The starting design was an antibody Fv directed at 2-dehydropantoate 2-reductase from Eubacteriales, and it lay along an extended loop of that target. All structures and binding outcomes here were computed, and none was measured.

Target sequence: MKILVYGAGVLGCNLARNLLLAGKNVTLLARGNWAAEIRRNGLRIKDKFSLRTSVSRIPVVTELAPDAMYDVIFVVLRYTQLDSALDTLRANRTKNIVFVGNNVQAIPRT

Starting design: VH: QVQLQQPGAELVKPGASVKVSCKASGYDFTREVTYWVKQRPGQGLEWIGRILPLSDWTNYNQKFKGKATLTVDKSSSTAYMQLSSLTSEDSAVYYCAIGNRGIPGVLVYWGQGTSVTVSS VL: DIVMTQSQKFMSTSVGDRVSVTCKASQNIGNDLAWYQQKPGQSPKALIYSASNRLSGVPDRFTGSGSGTDFTLTISNVQSEDLAEYFCQQYLDSPFTFGAGTKLELK

Here is the predicted structure of the unmutated complex.
């Protein structure tokens, strides 16, 4: 099962780290300097309650190509980012797209 | 039967441009991504970029932005790569290739290559 | 860019031997690793995809293994027609970079 976490905000990074720790084949989509940072230093997450920092070496991609294929994509974007991503998601061939958080919507297949 | 036909050789002058063709047959040209790869003698393979004919979506290796321009002609099922401002470092064999929708990114079918020679 | 390192440029072997070609990615690429064979004067030929899956028509003496950053192509019972250059390639993220190649030679 090949999983993409689309969005590397706080929720997306936590979801991706948890999927990786559960032994899932997960990739994180991140952009710009944040993608470079994760590639260089790993995905670093501080647990608010234990105050421990985890470091995970997760596969990072910077784009979702039309021909890229995943079994599921978790879209973890703020509502302000969603419109810019919809054309990219519609162009991609993945059939199972799950929106997480306040952006819960089905993407039409057209 | 999948085929990608390329011209065997191109001889060009420094500073000029060349347009390498890749004529496709035996598959749905519009739905398969076409890839381009450079190989200089004694050197490895360099990934140049890709184009999806259906939408003209392109993606380039940053190293080749400004050097290579990928286009398609859907009516003739032909992909093109134009190389501009040619120098001796552009002398190489250039391949077009396609993948398989089930394994995107893997170059399963290859053209025979076009040997581009930039005379100095 | 993801850098693919093949630490050995040349490897010597004999017919019937077992040889392993290694490839290291500069970051975790999961299983998005392919192996190619190229004989002199020919186009590359895809052998392995997803780190371990043979393409149709590839002899079962070719075995891919590894995940994450460390990958191996193993050729058991080497044949004379296996004399070629072998390249790894990652296809996780653009540009889909290749290793520099490992040339397999007979002793």
């Amino acid at each position: 099962m090949k999983i993409l976490v689309y969005g590397a905000g706080v929720l997306g990074c936590n979801l991706a780290r948890n999927l990786l720790l559960a032994g899932k084949n997960v990739t994180l989509l991140a952009r710009g300097n944040w993608a470079a940072e994760i590639r260089r230093n790993g995905l670093r997450i501080k647990d608010k309650f234990s105050l421990r920092t985890s470091v995970s070496r997760i596969p990072v991609v910077t784009e979702l190509a039309p021909d890229a294929m995943y079994d599921v994509i978790f879209v973890v974007l703020r509502y302000t980012q969603l419109d810019s991503a919809l054309d990219t998601l519609r162009a991609n061939r993945t059939k199972n797209i799950v929106f997480v958080g306040n952006n819960v919507q089905a993407i039409p297949r057209t | 039967q999948v085929q990608l036909q390329q011209p065997g050789a191109e001889l060009v002058k420094p500073g000029a441009s060349v347009k390498v063709s890749c004529k496709a047959s035996g598959y749905d040209f519009t739905r398969e991504v076409t890839y381009w790869v450079k190989q200089r003698p004694g050197q490895g393979l360099e990934w140049i970029g890709r184009i999806l004919p259906l939408s003209d979506w392109t993606n380039y290796n940053q190293k080749f932005k400004g050097k290579a321009t990928l286009t398609v002609d859907k009516s003739s099922s032909t992909a093109y790569m134009q190389l501009s401002s040619l120098t001796s470092e552009d002398s190489a064999v250039y391949y077009c290739a396609i993948g398989n929708r089930g394994i995107p990114g893997v170059l399963v079918y290859w053209g025979q290559g076009t040997s581009v020679t930039v005379s100095s | 860019d993801i850098v693919m390192t093949q630490s050995q440029k040349f490897m010597s072997t004999s017919v019937g031997d077992r040889v392993s070609v290694t490839c290291k990615a500069s970051q975790n690429i999961g299983n998005d690793l392919a192996w190619y064979q190229q004989k002199p004067g020919q186009s590359p030929k895809a052998l392995i995809y997803s780190a371990s899956n043979r393409l149709s028509g590839v002899p079962d003496r070719f075995t891919g293994s590894g995940s994450g950053t460390d990958f191996t192509l193993t050729i058991s019972n080497v044949q004379s027609e296996d004399l070629a250059e072998y390249f790894c390639q990652q296809y996780l993220d653009s540009p889909f970079t290749f290793g520099a190649g490992t040339k397999l030679e007979l002793k």

Numbering is sequential along each chain. Antibody residues carry a VH or VL label, and unlabelled residues are the target's.

VH held one end of the loop, with VH V33, Y35, R50 and P104 gathered around D67, and VH L52 and W57 against P66. VL held the other end, where VL N28 met R57 and P59, and VL L92 covered P59 and V61. At the margins, VL D32 formed a salt bridge with K2, and VL D93 with R39 on a helix.

The first step combined VH G102R with VL D93E. The CDR-H3 glycine had grazed M69 and R93, while the CDR-L3 aspartate had bridged to R39, touched V61 and hydrogen-bonded to T62. Together the edits were predicted to strengthen the interaction. The glutamate kept those contacts, the arginine remained marginal, and VH P104 gained A68 and M69, although VH R50 lost its bridge to E63 and VL Q27 its hydrogen bond to R39. A better-seated CDR-H3 may explain the gain. Both edits were carried into the running best.

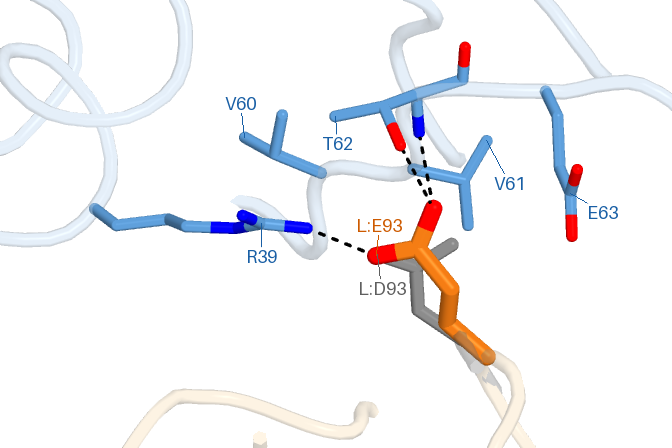
VL D93E beside R39, V61 and T62, with the old side chain in gray, the new one in orange and target residues in blue. The close-ups each come from a single predicted structure, whose polar contacts are dashed; some don't hold up in repeat predictions, and the text doesn't count them.

Next came VH Y35K, N59K and R101W with VL E93G. The tyrosine had brushed D67, the asparagine had brushed E63, the arginine had made a backbone hydrogen bond to R93, and the glutamate had held R39 and T62. This variant was computed to bind more weakly than the running best. It sat differently, with the lysines paired to D87 and D83 and the tryptophan against E63 through P66. These contacts apparently did not repay the loss of the original arrangement.

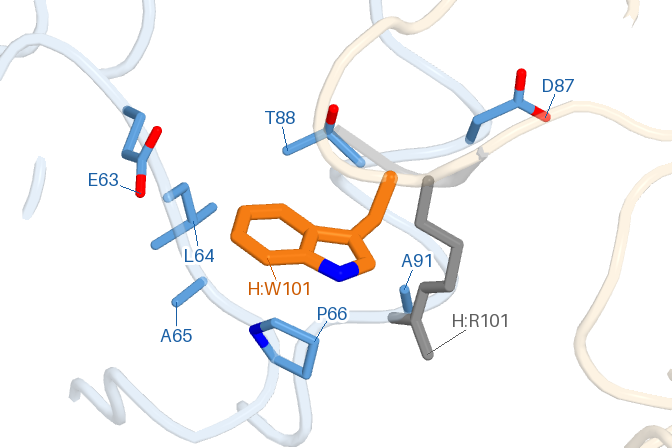
VH R101W near E63, P66, T88 and A91, with the two designs superimposed.

VH V33Y and R101Y were then tried with VL N28L and E93Q. The old residues had engaged D67, R93, the R57–P59 stretch, and R39 with T62, respectively. Under these edits, the modelled interface became much weaker. The glutamine kept T62 but not the salt bridge, the leucine traded a hydrogen bond for packing, and the tyrosines lay against D67 and against M69 and R93. VH W57 lost A65, and VH P104 lost A68 and M69, so the rings may have disturbed the fit of VH.

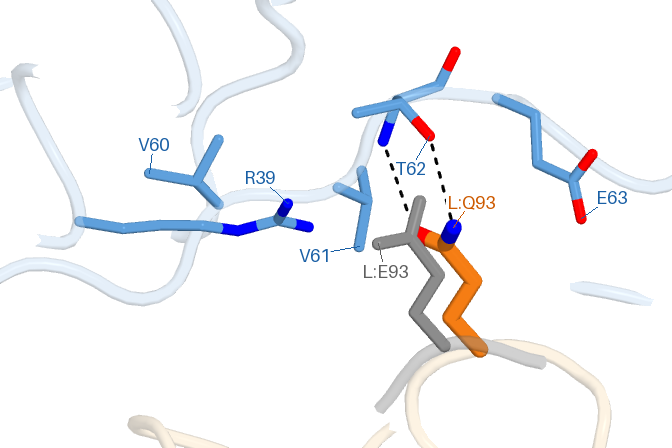
VL E93Q beside R39, V61, T62 and E63.

VH Y35D and VL L92D replaced a tyrosine at the edge of D67 and a leucine resting on P59 and V61. The pair was predicted to impair binding severely. No reliable pose emerged. Plausibly, one carboxylate repelled D67 while the other brought charge to a nonpolar patch.

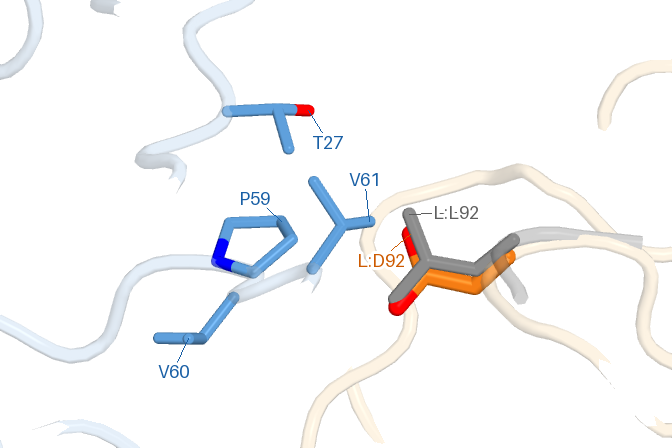
VL L92D overlaid on the earlier design's pose, near P59 and V61.

VH R101K, R102N and I103T rewrote part of CDR-H3, accompanied by VL E93G. The first arginine had bonded to R93, the second had skimmed it and M69, the isoleucine had no lasting contact, and the glutamate had held R39, V61 and T62. The variant was expected to bind far less tightly. Only the lysine still reached the target, and faintly. VH R31 gained a backbone hydrogen bond to R93, but that seemingly could not offset losses on both chains.

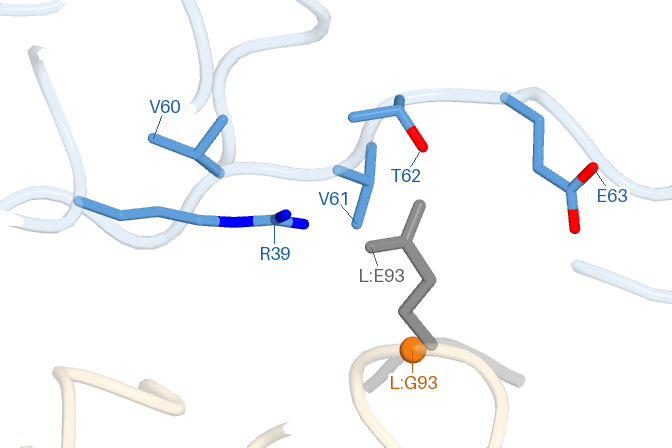
VL E93G beside R39, V61 and T62.

VH W57V and VL Q27S shortened a CDR-H2 tryptophan lying over A65 and P66 and a CDR-L1 glutamine touching R39. This set underperformed the running best in the predictions. The valine hardly reached P66, the serine lost contact, and VH P104 slipped from D67 and M69. A broad aromatic face suits a proline ring, so its removal was a likely cost.

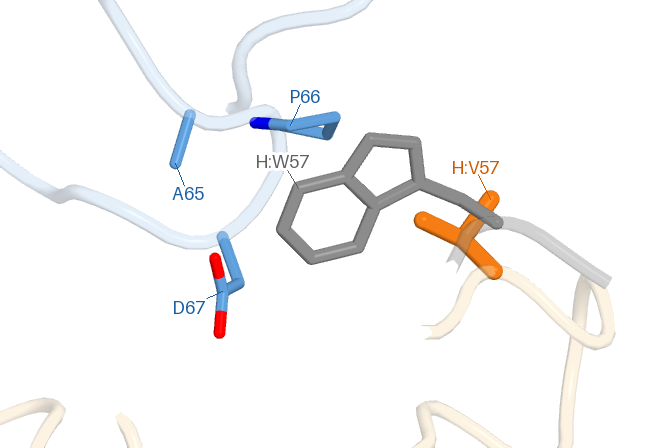
VH W57V beside A65, P66 and D67.

The following step paired VH L52F, at a leucine by then out of steady contact, with VL E93D, at the glutamate facing R39 and T62. The predicted interaction weakened sharply. The phenylalanine reached P66, the aspartate kept the glutamate's partners, and the contacts gained and lost elsewhere in the first step were reversed. That hinted that the acid's length affected how the whole Fv sat, though the contacts did not explain so large a drop.

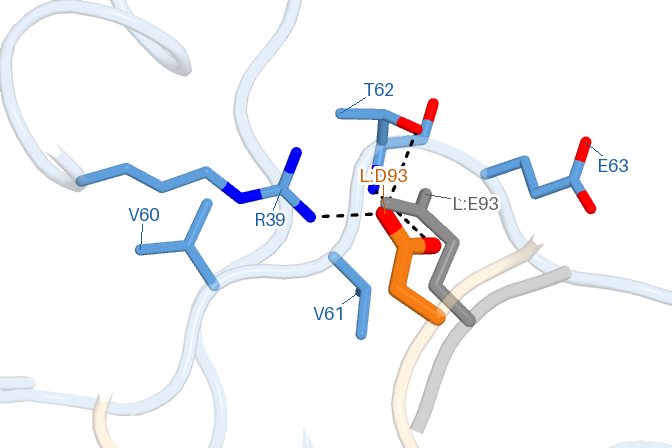
VL E93D beside R39, V61 and T62.

VH R31P and G105T were combined with VL N28D and N31Y. Only VL N28 had been in steady contact, hydrogen-bonding to the R57 backbone and touching I58 and P59. This design was computed to bind more strongly than the running best. The threonine met D67, the tyrosine reached N25, the aspartate bonded to the I58 backbone, and the proline made no lasting contact. VH E32 gained a salt bridge to R93, and VH R50 and L52 settled against D67 and P66, while VH R101 lost its bond to R93 and VH P104 lost A68. The wider footprint probably helped, and all four edits were kept.

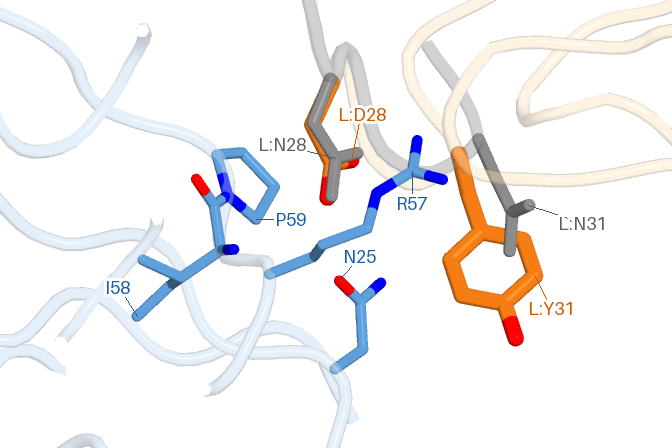
VL N28D and N31Y beside N25, R57, I58 and P59.

Then came VH R102D and T105R with VL D28N and L92Y. The old residues had, in order, grazed M69, touched D67, held I58 and P59, and covered P59 and V61. Under this set, the modelled interface became far weaker. The new arginine bridged to D67 and the new aspartate remained peripheral, but the pose shifted. The asparagine lost contact, the tyrosine only brushed P59, and the VL links to N25 and R39 disappeared. Added attraction to D67 seemed poor compensation for loosening VL.

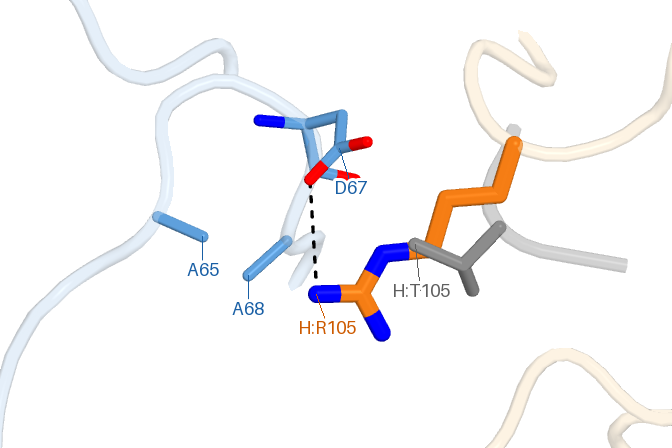
VH T105R beside A65, D67 and A68.

VH R50Y and VL E93R changed the salt-bridge partners of D67 and R39. They were predicted to impair binding badly, and the complex had no dependable pose. D67 presumably missed its counter-charge, while the new arginine would have faced another arginine.

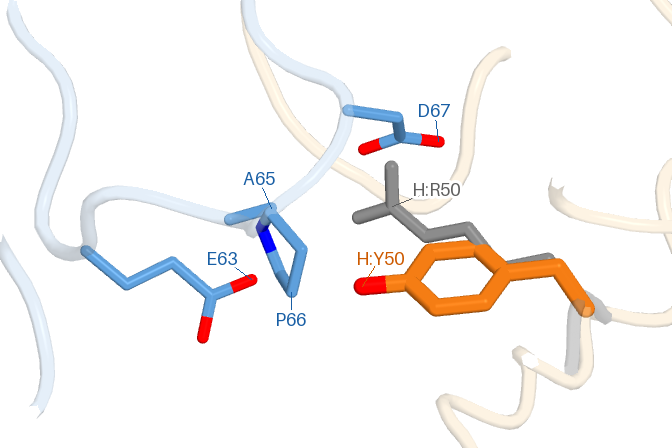
VH R50Y overlaid on the earlier design's pose, near E63, P66 and D67.

VH L54K altered a CDR-H2 residue with no steady contact, and VL D28L replaced the aspartate that bonded to the I58 backbone. This variant was expected to bind more tightly than the running best. The leucine lay along R57, I58 and P59, while the lysine stayed clear of the target. Nonpolar packing may have suited this stretch better than a partly buried charge, although the lysine could have contributed at a distance. Both edits were carried forward.

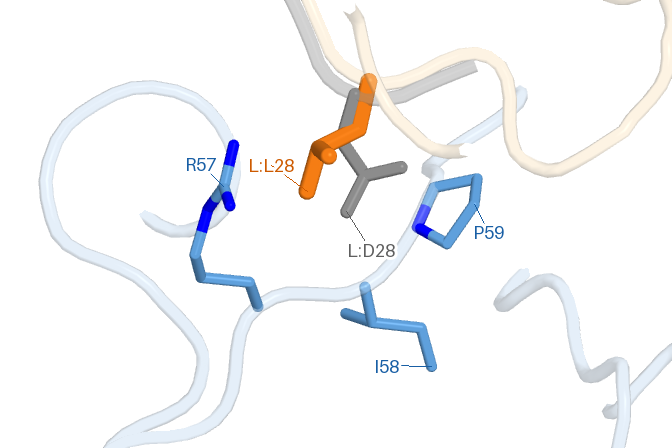
VL D28L beside R57, I58 and P59.

VH R50L and R102F were tested with VL I29Q and Y31S. These positions had supplied the bridge to D67, glancing contacts with M69 and P59, and the contact with N25. The set fell far short of the running best in predicted binding. It yielded no trustworthy pose to inspect, but leaving D67 without its arginine was again a plausible cause.

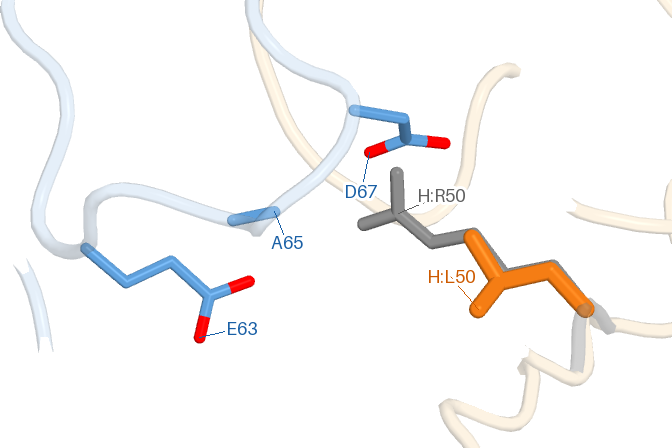
VH R50L overlaid on the earlier design's pose, near E63, A65 and D67.

VH T105Q and VL E93G replaced the threonine against D67 and the glutamate engaging R39, V61 and T62. They left the predicted interaction about as it was. The glutamine hydrogen-bonded to D67 and reached A68, while the glycine had no steady contact. Either the gain offset the loss, or the glutamate mattered less than its contacts suggested. The running best stayed unchanged.

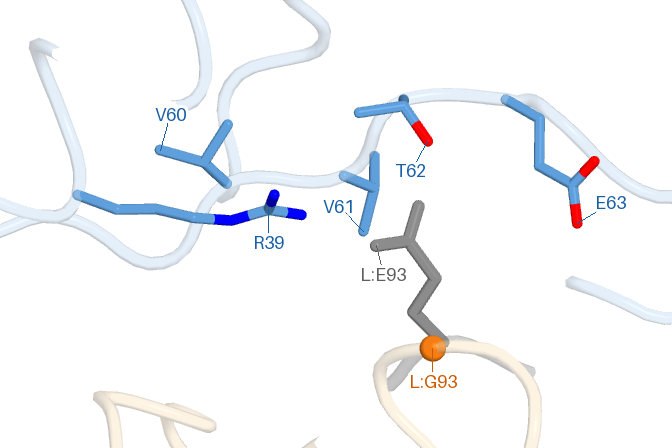
VL E93G beside R39, T62 and E63.

VH V33F and Y35N came with VL Y31R and L92N. The VH pair had flanked D67, the tyrosine through a hydrogen bond, while the VL pair had covered N25, P59 and V61. This variant was computed to bind far more weakly, with no well-defined pose. Changing the fit around D67 while making the leucine polar probably undermined both ends of the interface.

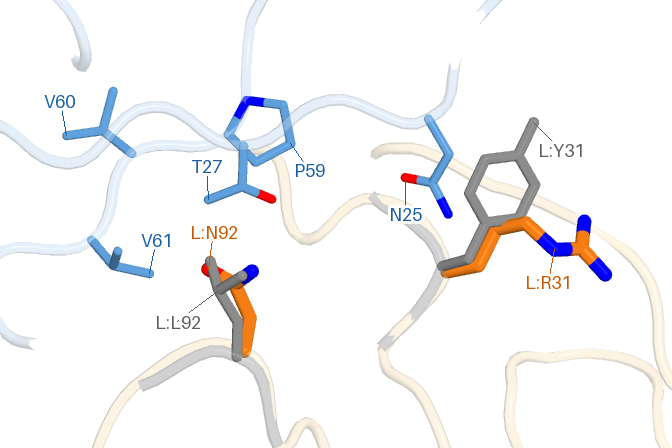
VL L92N and Y31R overlaid on the earlier design's pose, near N25, P59 and V61.

VH R50Y was paired with VL L28F, replacing the arginine bridged to D67 and the leucine along R57–P59. The modelled interface became much weaker. The phenylalanine kept the leucine's partners, but the tyrosine met P66 instead of D67, and VH W57 lost A65. Although VH N59 and VL S94 gained hydrogen bonds to E63, the missing salt bridge was the likeliest cause.

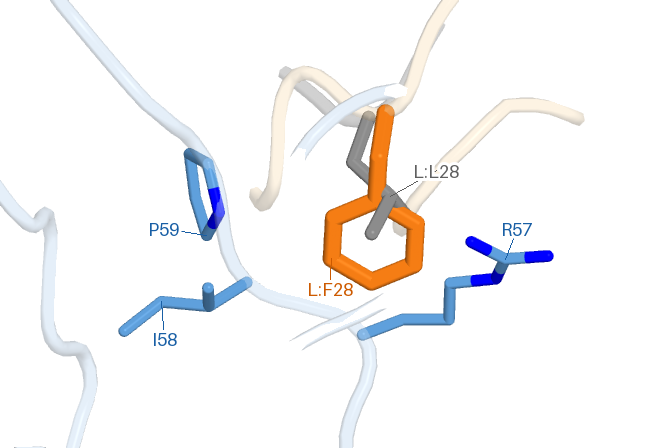
VL L28F beside R57, I58 and P59.

The best design overall came from the VH L54K and VL D28L step. Relative to the start, it carried VH R31P, L54K, G102R and G105T and VL N28L, N31Y and D93E. It was predicted to bind far better, with a confidently modelled interface.

Final design: VH: QVQLQQPGAELVKPGASVKVSCKASGYDFTPEVTYWVKQRPGQGLEWIGRILPKSDWTNYNQKFKGKATLTVDKSSSTAYMQLSSLTSEDSAVYYCAIGNRRIPTVLVYWGQGTSVTVSS VL: DIVMTQSQKFMSTSVGDRVSVTCKASQLIGYDLAWYQQKPGQSPKALIYSASNRLSGVPDRFTGSGSGTDFTLTISNVQSEDLAEYFCQQYLESPFTFGAGTKLELK

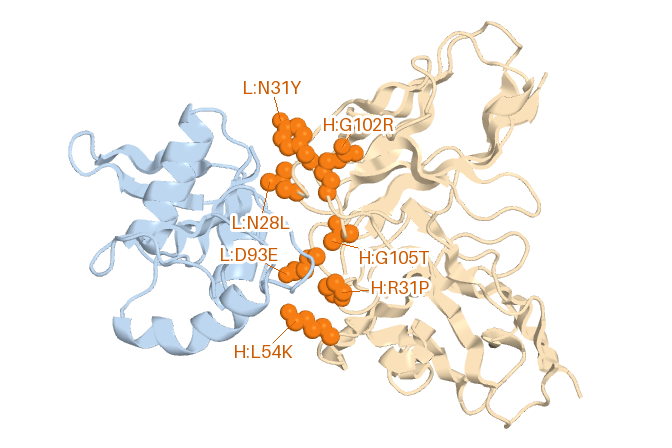
The whole final complex, with the target in pale blue, the binder in pale orange and the side chains that differ from the start as orange spheres.

Because edits always came in groups, preferences at single positions remained inferences. The predictions favored surrounding D67 with a positive charge at VH R50, a hydrogen-bond donor at VH Y35 and compact neighbors at VH V33, P104 and T105, where glutamine also appeared tolerable. They favored an aromatic face over A65 and P66 at VH W57, and leucines at VL positions 28 and 92 along R57 through V61. Around the rim, the best design placed VL Y31 against N25 and set acids opposite basic residues: VH E32 with R93, VL D32 with K2, and VL E93 with R39, though that last pairing could be lost alongside VH T105Q. The predictions disfavored sets that removed VH R50, replaced VH Y35, shrank VH W57, put rings at VH position 33, or made VL L92 polar or bulky, and new salt bridges did not rescue designs whose pose had moved.